# Nanobody design against a non-canonical purine NTP pyrophosphatase

The target was a RdgB/HAM1 family non-canonical purine NTP pyrophosphatase from the Microgenomates group.

Target sequence: MRKVLFGTTNLNKVKEASEILGVDVGSVNFEIDEVQSLDPVIVATKKSRAYFEKTKRAVFVEDVSLSFDQLNGLPGTYINDFAKAIGNQGLIKCIGKNGARGAEAKVTIVYKDKAIEKIFVGRVKGIIAKKEKGSNGFGWDSIFIPEGSKKTFAQMSLTEKNKYSMRAIAFKKFHNWLKKK

Starting nanobody (VHH), numbered sequentially along the chain: QVKLEESGGGLVQAGGSLRLSCAASERSFSRYDVAWFRQAPGAEREFVAVIRSIDGSTYYADSVKGRFTISRDNAKVTVYLQMNNLKREDTAVYFCAVFKPYYTGGTVKSRLYWGQGTQVTVSS

The predicted pose of the binder on its target:
Amino acid sequence: MRKVLFGTTNLNKVKEASEILGVDVGSVNFEIDEVQSLDPVIVATKKSRAYFEKTKRAVFVEDVSLSFDQLNGLPGTYINDFAKAIGNQGLIKCIGKNGARGAEAKVTIVYKDKAIEKIFVGRVKGIIAKKEKGSNGFGWDSIFIPEGSKKTFAQMSLTEKNKYSMRAIAFKKFHNWLKKK
Amino acid sequence: QVKLEESGGGLVQAGGSLRLSCAASERSFSRYDVAWFRQAPGAEREFVAVIRSIDGSTYYADSVKGRFTISRDNAKVTVYLQMNNLKREDTAVYFCAVFKPYYTGGTVKSRLYWGQGTQVTVSS
């Protein structure tokens, strides 16, 4: 909360960021009408600029994707929309019984203040579970098993999840950079 | 709100073909990714196909690969689903959906806008 604000509507993201950073992270939420661009970097940059202008404070924003090998990288950035449309069970069914179950979770953080914009990326490989397991976490946590574990994110405590998670990787890079600023 | 108008559904014999159309009220439709979903009676909604606006790339559920083709005509502000070699299992209401990007809480999100659906019935 101290020096930067997390621009997000998702309180679970704020909780995870606070756990990773070891401090209370402040958040800010407002809706901005679509600013057209198909380039994720341009979109994230414009979003961070809009939040900076509204708050006049240093802000950071986050983009999350989950990519399935079987679907040539989809849902990718549409993961939340797919989940809303067909549920986590429907996501599993997209792969089918004999499909490749490899997947990658990615988080992209963009920091913006009056002087600079900076990008940090975290990636974790894993697999899509054959059925939902666990009740912790949020979103698609019940269907993603990170490399190095036999558990879905939803079967983990937050502390355990953060040993693997793409968000933890990205936030550690961001935190290390912030310390040197 | 984006208004979507699906058409082209109907009754067809197994092995036959249909072409579904999804037209939009907004010209900006050509800039958005568009997907088809379907829902059979008593079943959960499932993904069918999507076309990306950025590069025109297409992706299909395994159940329809090789039989269905999604395409876009930007001049007509329309997306099509060509369905060939139809099977009884393809019987469903087909929905066109648009992923319209927006910002909220500092996150790039999409808002799904749905058509009303068009019925496809495949008879033996």

Nothing was measured in a lab: every structure and effect described here was computed.

## Round 1: Y32F+R111F

Binder Y32, in CDR1, had no steady contact with the target, and R111, in CDR3, only grazed target D81. Turning both into phenylalanine was predicted to be deleterious, and the starting design remained the reference, the best design so far.

The variant could not be placed on the target with confidence. Losing a positive charge near D81 may have mattered, but the two changes could not be separated.

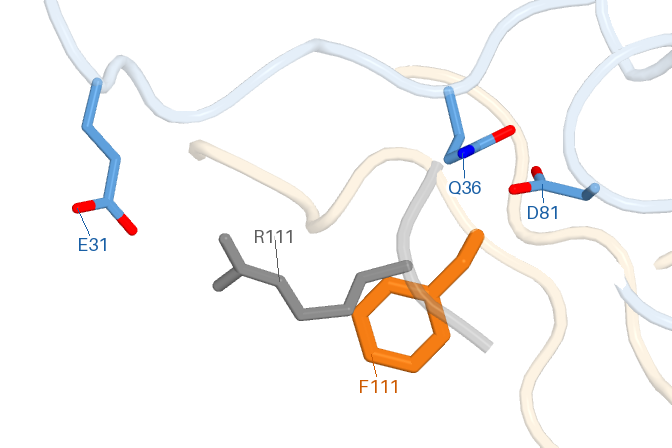
R111F beside target E31, Q36 and D81, with the old side chain in gray, the new one in orange and target residues in blue. The close-ups each come from a single predicted structure, whose polar contacts are dashed; a bond that most other predictions lack is treated as absent in the text.

## Round 2: F99Y+R111K

Binder F99, in CDR3, lay against target Y78, D81 and F82, while R111 again just reached D81. With tyrosine and lysine in their places, the modelled interaction got much weaker, and the pair was dropped.

No reliable binding pose emerged. The added hydroxyl may have fitted poorly among the target's aromatic rings, or lysine may have kept arginine's charge without matching its reach and hydrogen bonding.

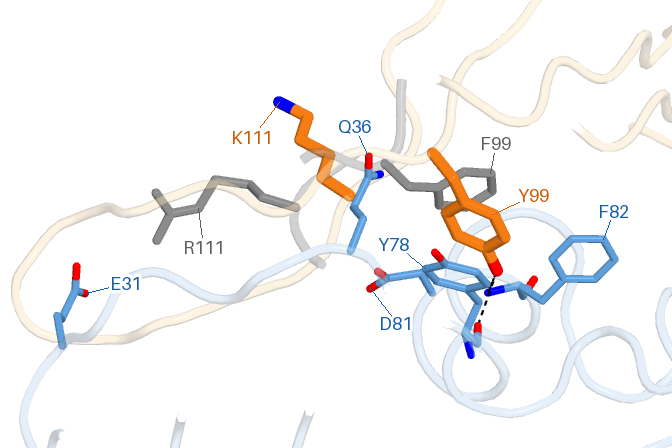
F99Y+R111K with target E31, Q36, Y78, D81 and F82.

## Round 3: V108T+L112F

Both positions were in CDR3, where V108 made no lasting target contact and L112 rested on target D81. The calculation favored this pair, which became the reference.

F112 spread across target D81, F82 and A85, whereas T108 only brushed E31. The pose shifted: binder R111 gained a salt bridge to target E34, binder R52 met L74, and binder D62 met G96. Binder P101 and Y103 lost their contacts with target E34 and I32, respectively. The larger ring plausibly covered the target helix better, though neither change was tried alone.

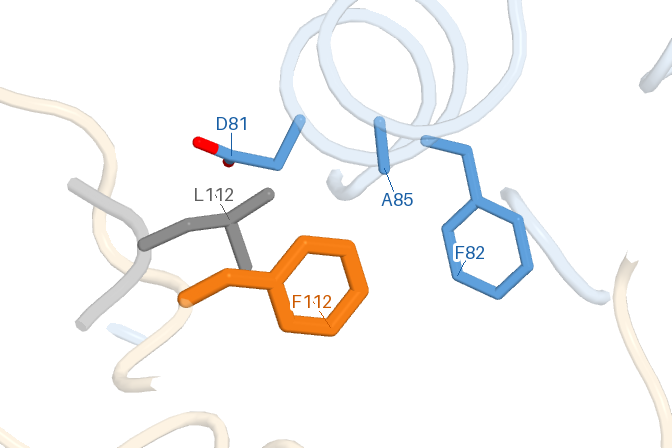
L112F with target D81, F82 and A85.

## Round 4: Y103R

In the reference, CDR3 residue Y103 leaned on target loop residues D33 and V35. Arginine here was predicted to diminish binding and was not kept.

R103 found no steady partner despite the acidic residues in that loop. The salt bridge from binder R111 to target E34 disappeared, as did the contact from binder R52 to target L74. A second arginine may have disturbed how CDR3 sat against the loop.

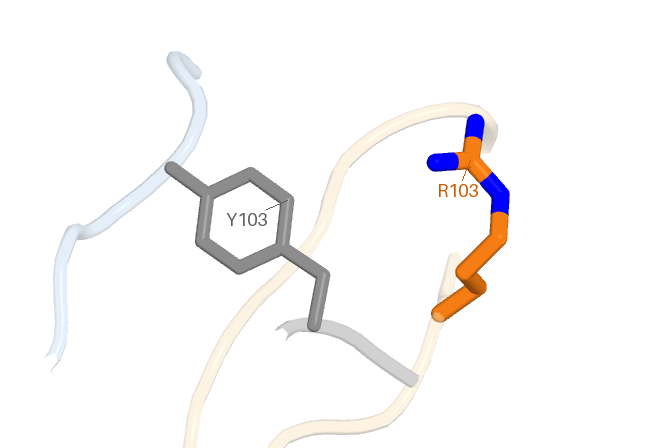
Y103R, with the old binder laid onto the new pose and no target residue close enough to draw.

## Round 5: Y103W+R111Y

Binder Y103 touched target D33 and V35, and R111 now formed salt bridges with target E34 and D81 while lying against Q36. The double variant was far less likely to bind, by the model, so the reference stood.

Its position on the target was uncertain. Tyrosine could not have replaced either salt bridge, which offered a likely explanation, although the bulk of tryptophan may also have contributed.

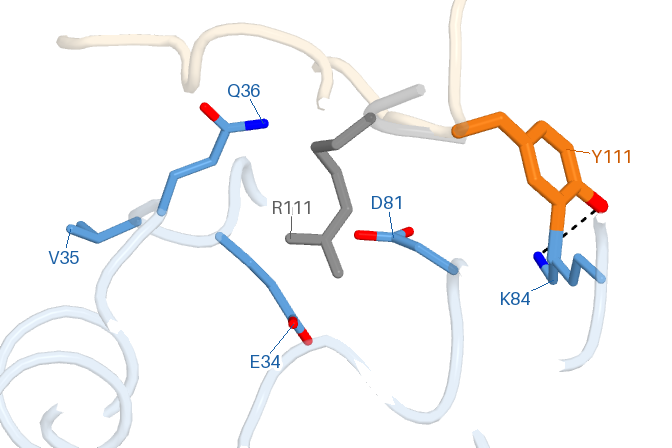
R111Y with target E34, V35, Q36, D81 and K84.

## Round 6: Y59T

Binder Y59, in CDR2, covered target L71, N72 and L74 and hydrogen-bonded to N72. With threonine, the modelled interaction got stronger, and this design took over as the reference.

T59 retained the L71 contact and a hydrogen bond to N72. The pose shifted, and binder R52 came away from target L74. Since contacts were lost, the gain may have come from a small hydroxyl-bearing side chain letting the nanobody settle more comfortably against this loop.

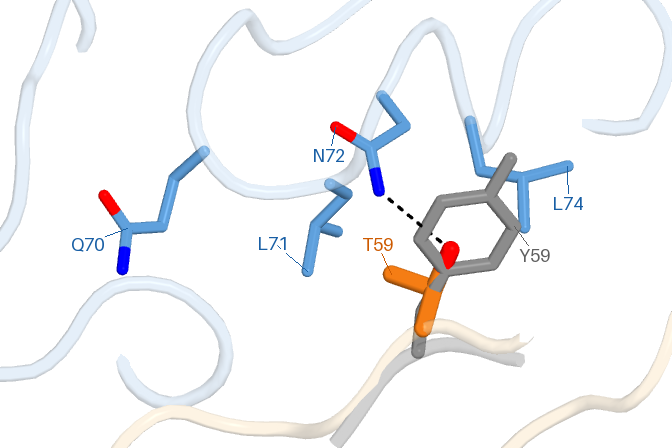
Y59T with target Q70, L71, N72 and L74.

## Round 7: T59S

Binder T59 sat against target L71 and hydrogen-bonded to N72. Trimming it to serine was predicted to be neutral, and threonine stayed.

S59 still touched L71 and made its hydrogen bond to that residue's backbone instead. This suggested that small size and a hydroxyl mattered more than threonine's methyl group or the exact partner.

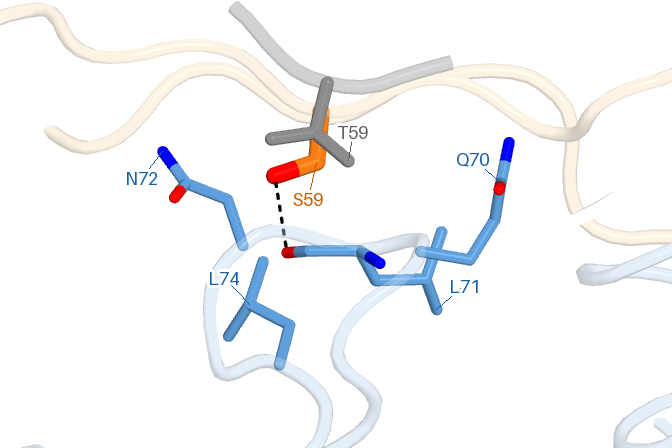
T59S with target Q70, L71, N72 and L74.

## Round 8: S110N

CDR3 residue S110 had no consistent target contact. Asparagine was disfavored by the calculation, leaving the reference unchanged.

N110 made no steady contact either, but its neighbors changed partners: binder R111 gained a contact with target Q36, and binder F112 lost target F82. The cost was probably indirect, through the shape of CDR3.

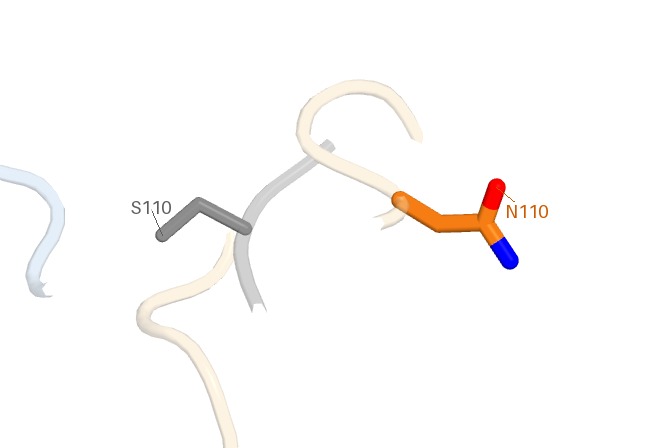
S110N, with the old binder laid onto the new pose and no target residue within drawing range.

## Round 9: V50I+T107N

Binder V50, in CDR2, contacted target L74, while T107, in CDR3, had no stable partner on the target. Together the changes were predicted to boost binding, and both were carried forward.

I50 only skimmed L74, and N107 stayed free of steady contacts. Binder F99 exchanged target F82 for D81. These contacts did not explain the gain, and neither change could be credited alone.

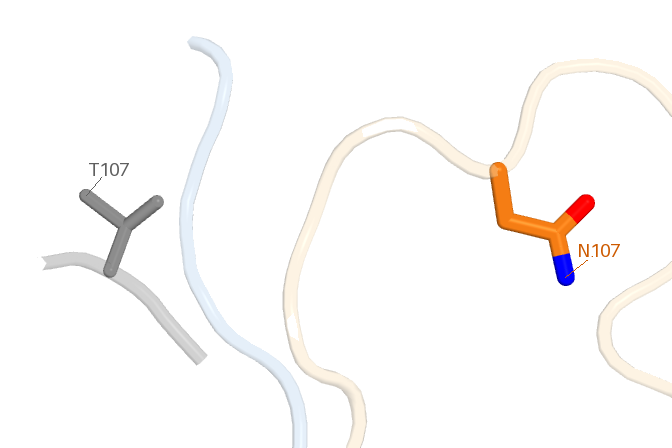
T107N, with the old binder laid onto the new pose and no target residue near enough to show.

## Round 10: S110I+F112M

Binder S110 lightly touched target D81 and K84, and F112 lay across D81, F82 and A85. The modelled interaction got weaker with this pair, which was set aside.

I110 reached target Y78 and D81 and formed a backbone hydrogen bond to D81. M112 held D81 and A85 but lost F82. Binder D33 and F99 gained contacts with target Y78 and F82, respectively, so added contacts did not ensure a better prediction. As in round 8, a larger residue at 110 may have distorted CDR3, though methionine could have shared the blame.

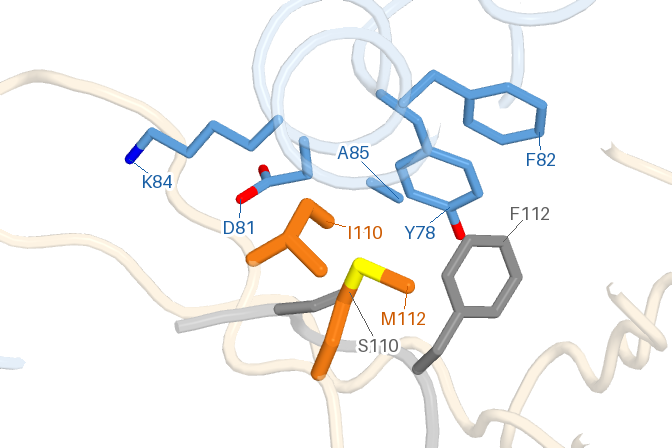
S110I+F112M with target Y78, D81, F82, K84 and A85.

## Round 11: G105S+R111V

CDR3 residue G105 just brushed target D33. Binder R111 bridged target E34 and D81, touched Q36 and also hydrogen-bonded to D81 through its backbone. The calculation strongly disfavored the pair, and the reference was retained.

No dependable pose was found. A short, uncharged valine could not have spanned the two acidic residues, making it the likelier cause.

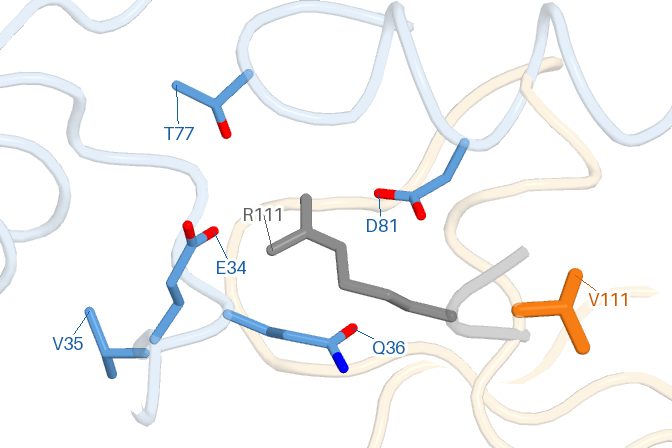
R111V, with the variant laid onto the earlier design's pose beside target E34, V35, Q36, T77 and D81.

## Round 12: G105T

Binder G105 had only its marginal contact with target D33. Threonine left predicted binding about the same and was not adopted.

T105 hydrogen-bonded to the backbone of target F30, touched I32 and formed a backbone-to-backbone hydrogen bond with it. These bonds may merely have replaced bonds to water. The tolerance for threonine also pointed further toward R111V as the problem in round 11.

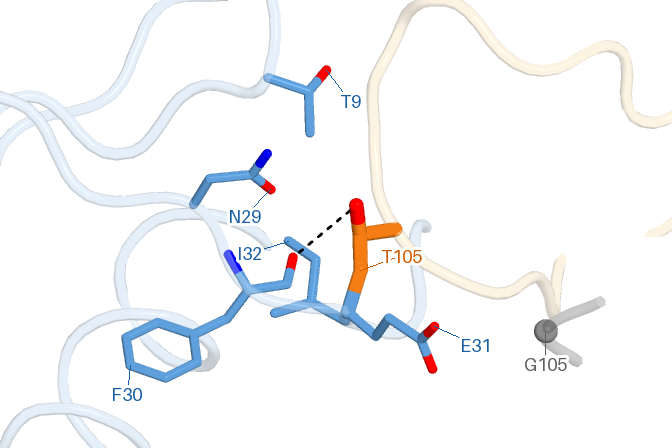
G105T, with the old binder laid onto the new pose beside target T9, N29, F30, E31 and I32.

## Round 13: Y103D+F112L

Binder Y103 now rested on target D33 and E34, and F112 on D81, F82 and A85. The combination was predicted to be neutral, so the reference stayed.

D103 put a negative charge close to target D33, and L112 touched only D81. Meanwhile, binder D33 gained target Y78, and binder F99 regained F82, perhaps in compensation. Phenylalanine at 112 thus appeared less essential than round 3 had suggested.

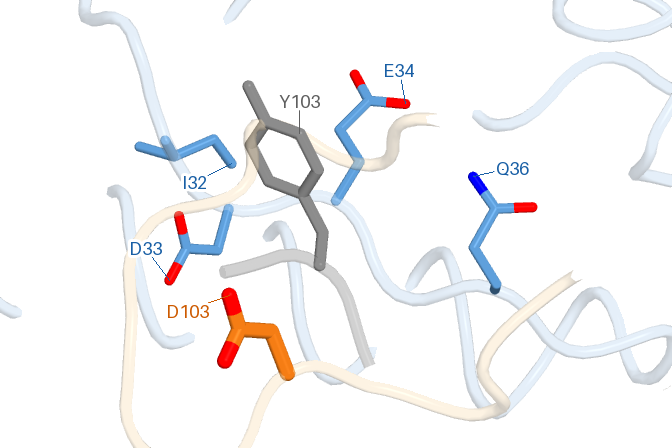
Y103D with target I32, D33, E34 and Q36.

## Round 14: Y103T

The change removed the binder ring that lay against target D33 and E34. By the model, the variant was about as likely to bind as the reference, and Y103 was kept.

T103 made only glancing contacts with target I32, D33 and E34, while binder N107 gained a backbone hydrogen bond to target K84. The ring apparently contributed little that could not be made up elsewhere.

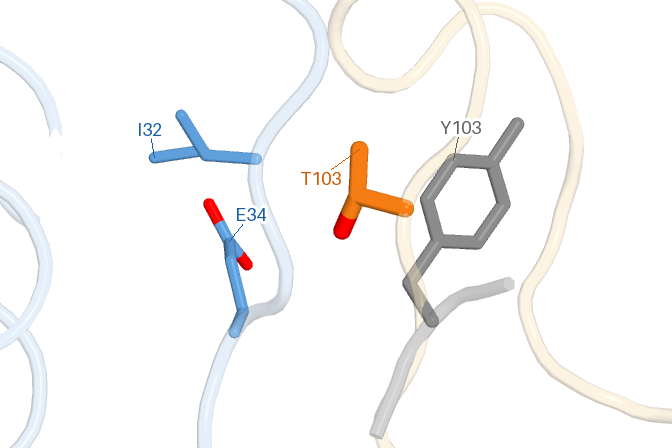
Y103T, with the old binder laid onto the new pose beside target I32 and E34.

## Round 15: K100G+F112G

CDR3 residue K100 grazed target Q36, and F112 covered target D81, F82 and A85. Removing both side chains made little difference to the modelled interaction, and neither change was carried on.

G100 formed a backbone hydrogen bond to Q36, while G112 had no steady contact. Binder D33 and F99 again picked up target Y78 and F82, which may have offset the missing ring.

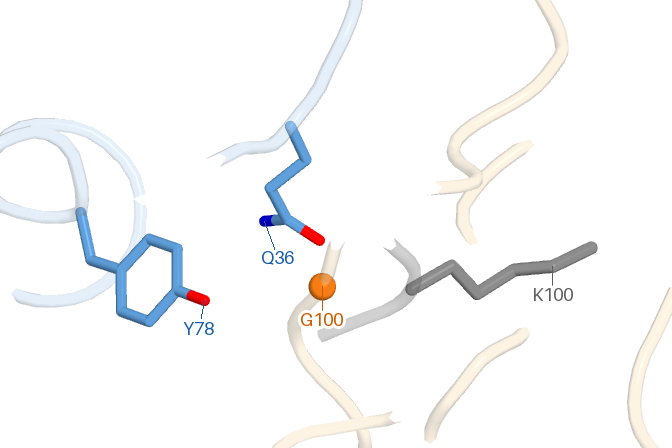
K100G, with the old binder laid onto the new pose beside target Q36 and Y78.

## Round 16: I50R+Y103W

Binder I50 sat at the edge of target L74, and Y103 lay on target D33 and E34. This pair was predicted to be strongly deleterious and was discarded.

The model gave no trustworthy pose. A long, charged arginine may have suited the hydrophobic spot near L74 poorly. However, Y103W had also been part of the large drop in round 5, so either change could have been responsible.

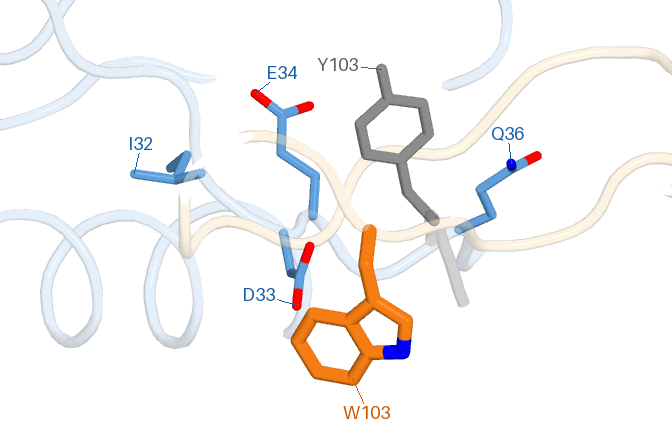
Y103W, with the variant laid onto the earlier design's pose beside target I32, D33, E34 and Q36.

## The resulting design

The best design came from round 9 and carried V50I+Y59T+T107N+V108T+L112F. It was far more likely to bind than the start, by the model, and its interface was predicted with confidence.

Final sequence: QVKLEESGGGLVQAGGSLRLSCAASERSFSRYDVAWFRQAPGAEREFVAIIRSIDGSTTYADSVKGRFTISRDNAKVTVYLQMNNLKREDTAVYFCAVFKPYYTGGNTKSRFYWGQGTQVTVSS

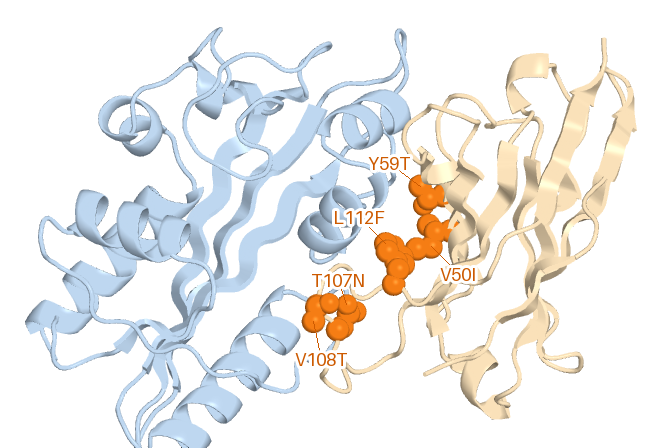
The whole final complex, with the target in pale blue, the binder in pale orange and side chains that differ from the start as orange spheres.

## What the predictions favor for this target

The predictions favored arginine at binder 111, bridging target E34 and D81. Every variant that replaced it, even with lysine, lost a reliable pose, though each carried a second change. At binder 59, they favored a small hydroxyl-bearing residue, threonine or serine, against the target loop around L71.

Binder F99 and F112 covered the target surface from Y78 to A85, although 112 tolerated leucine or glycine alongside other changes. Several binder contacts were never varied: F37 and W114 on target A85, F47 on F82 and C94, E46 paired with K93, and D33 hydrogen-bonded to Y78.

The calculations supported keeping serine at binder 110 and a hydrophobic residue at 50, while 103 accepted tyrosine or threonine and 105 glycine or threonine. They argued against R103 and N110 directly, and against Y99, W103, R50 and I110 only as parts of pairs.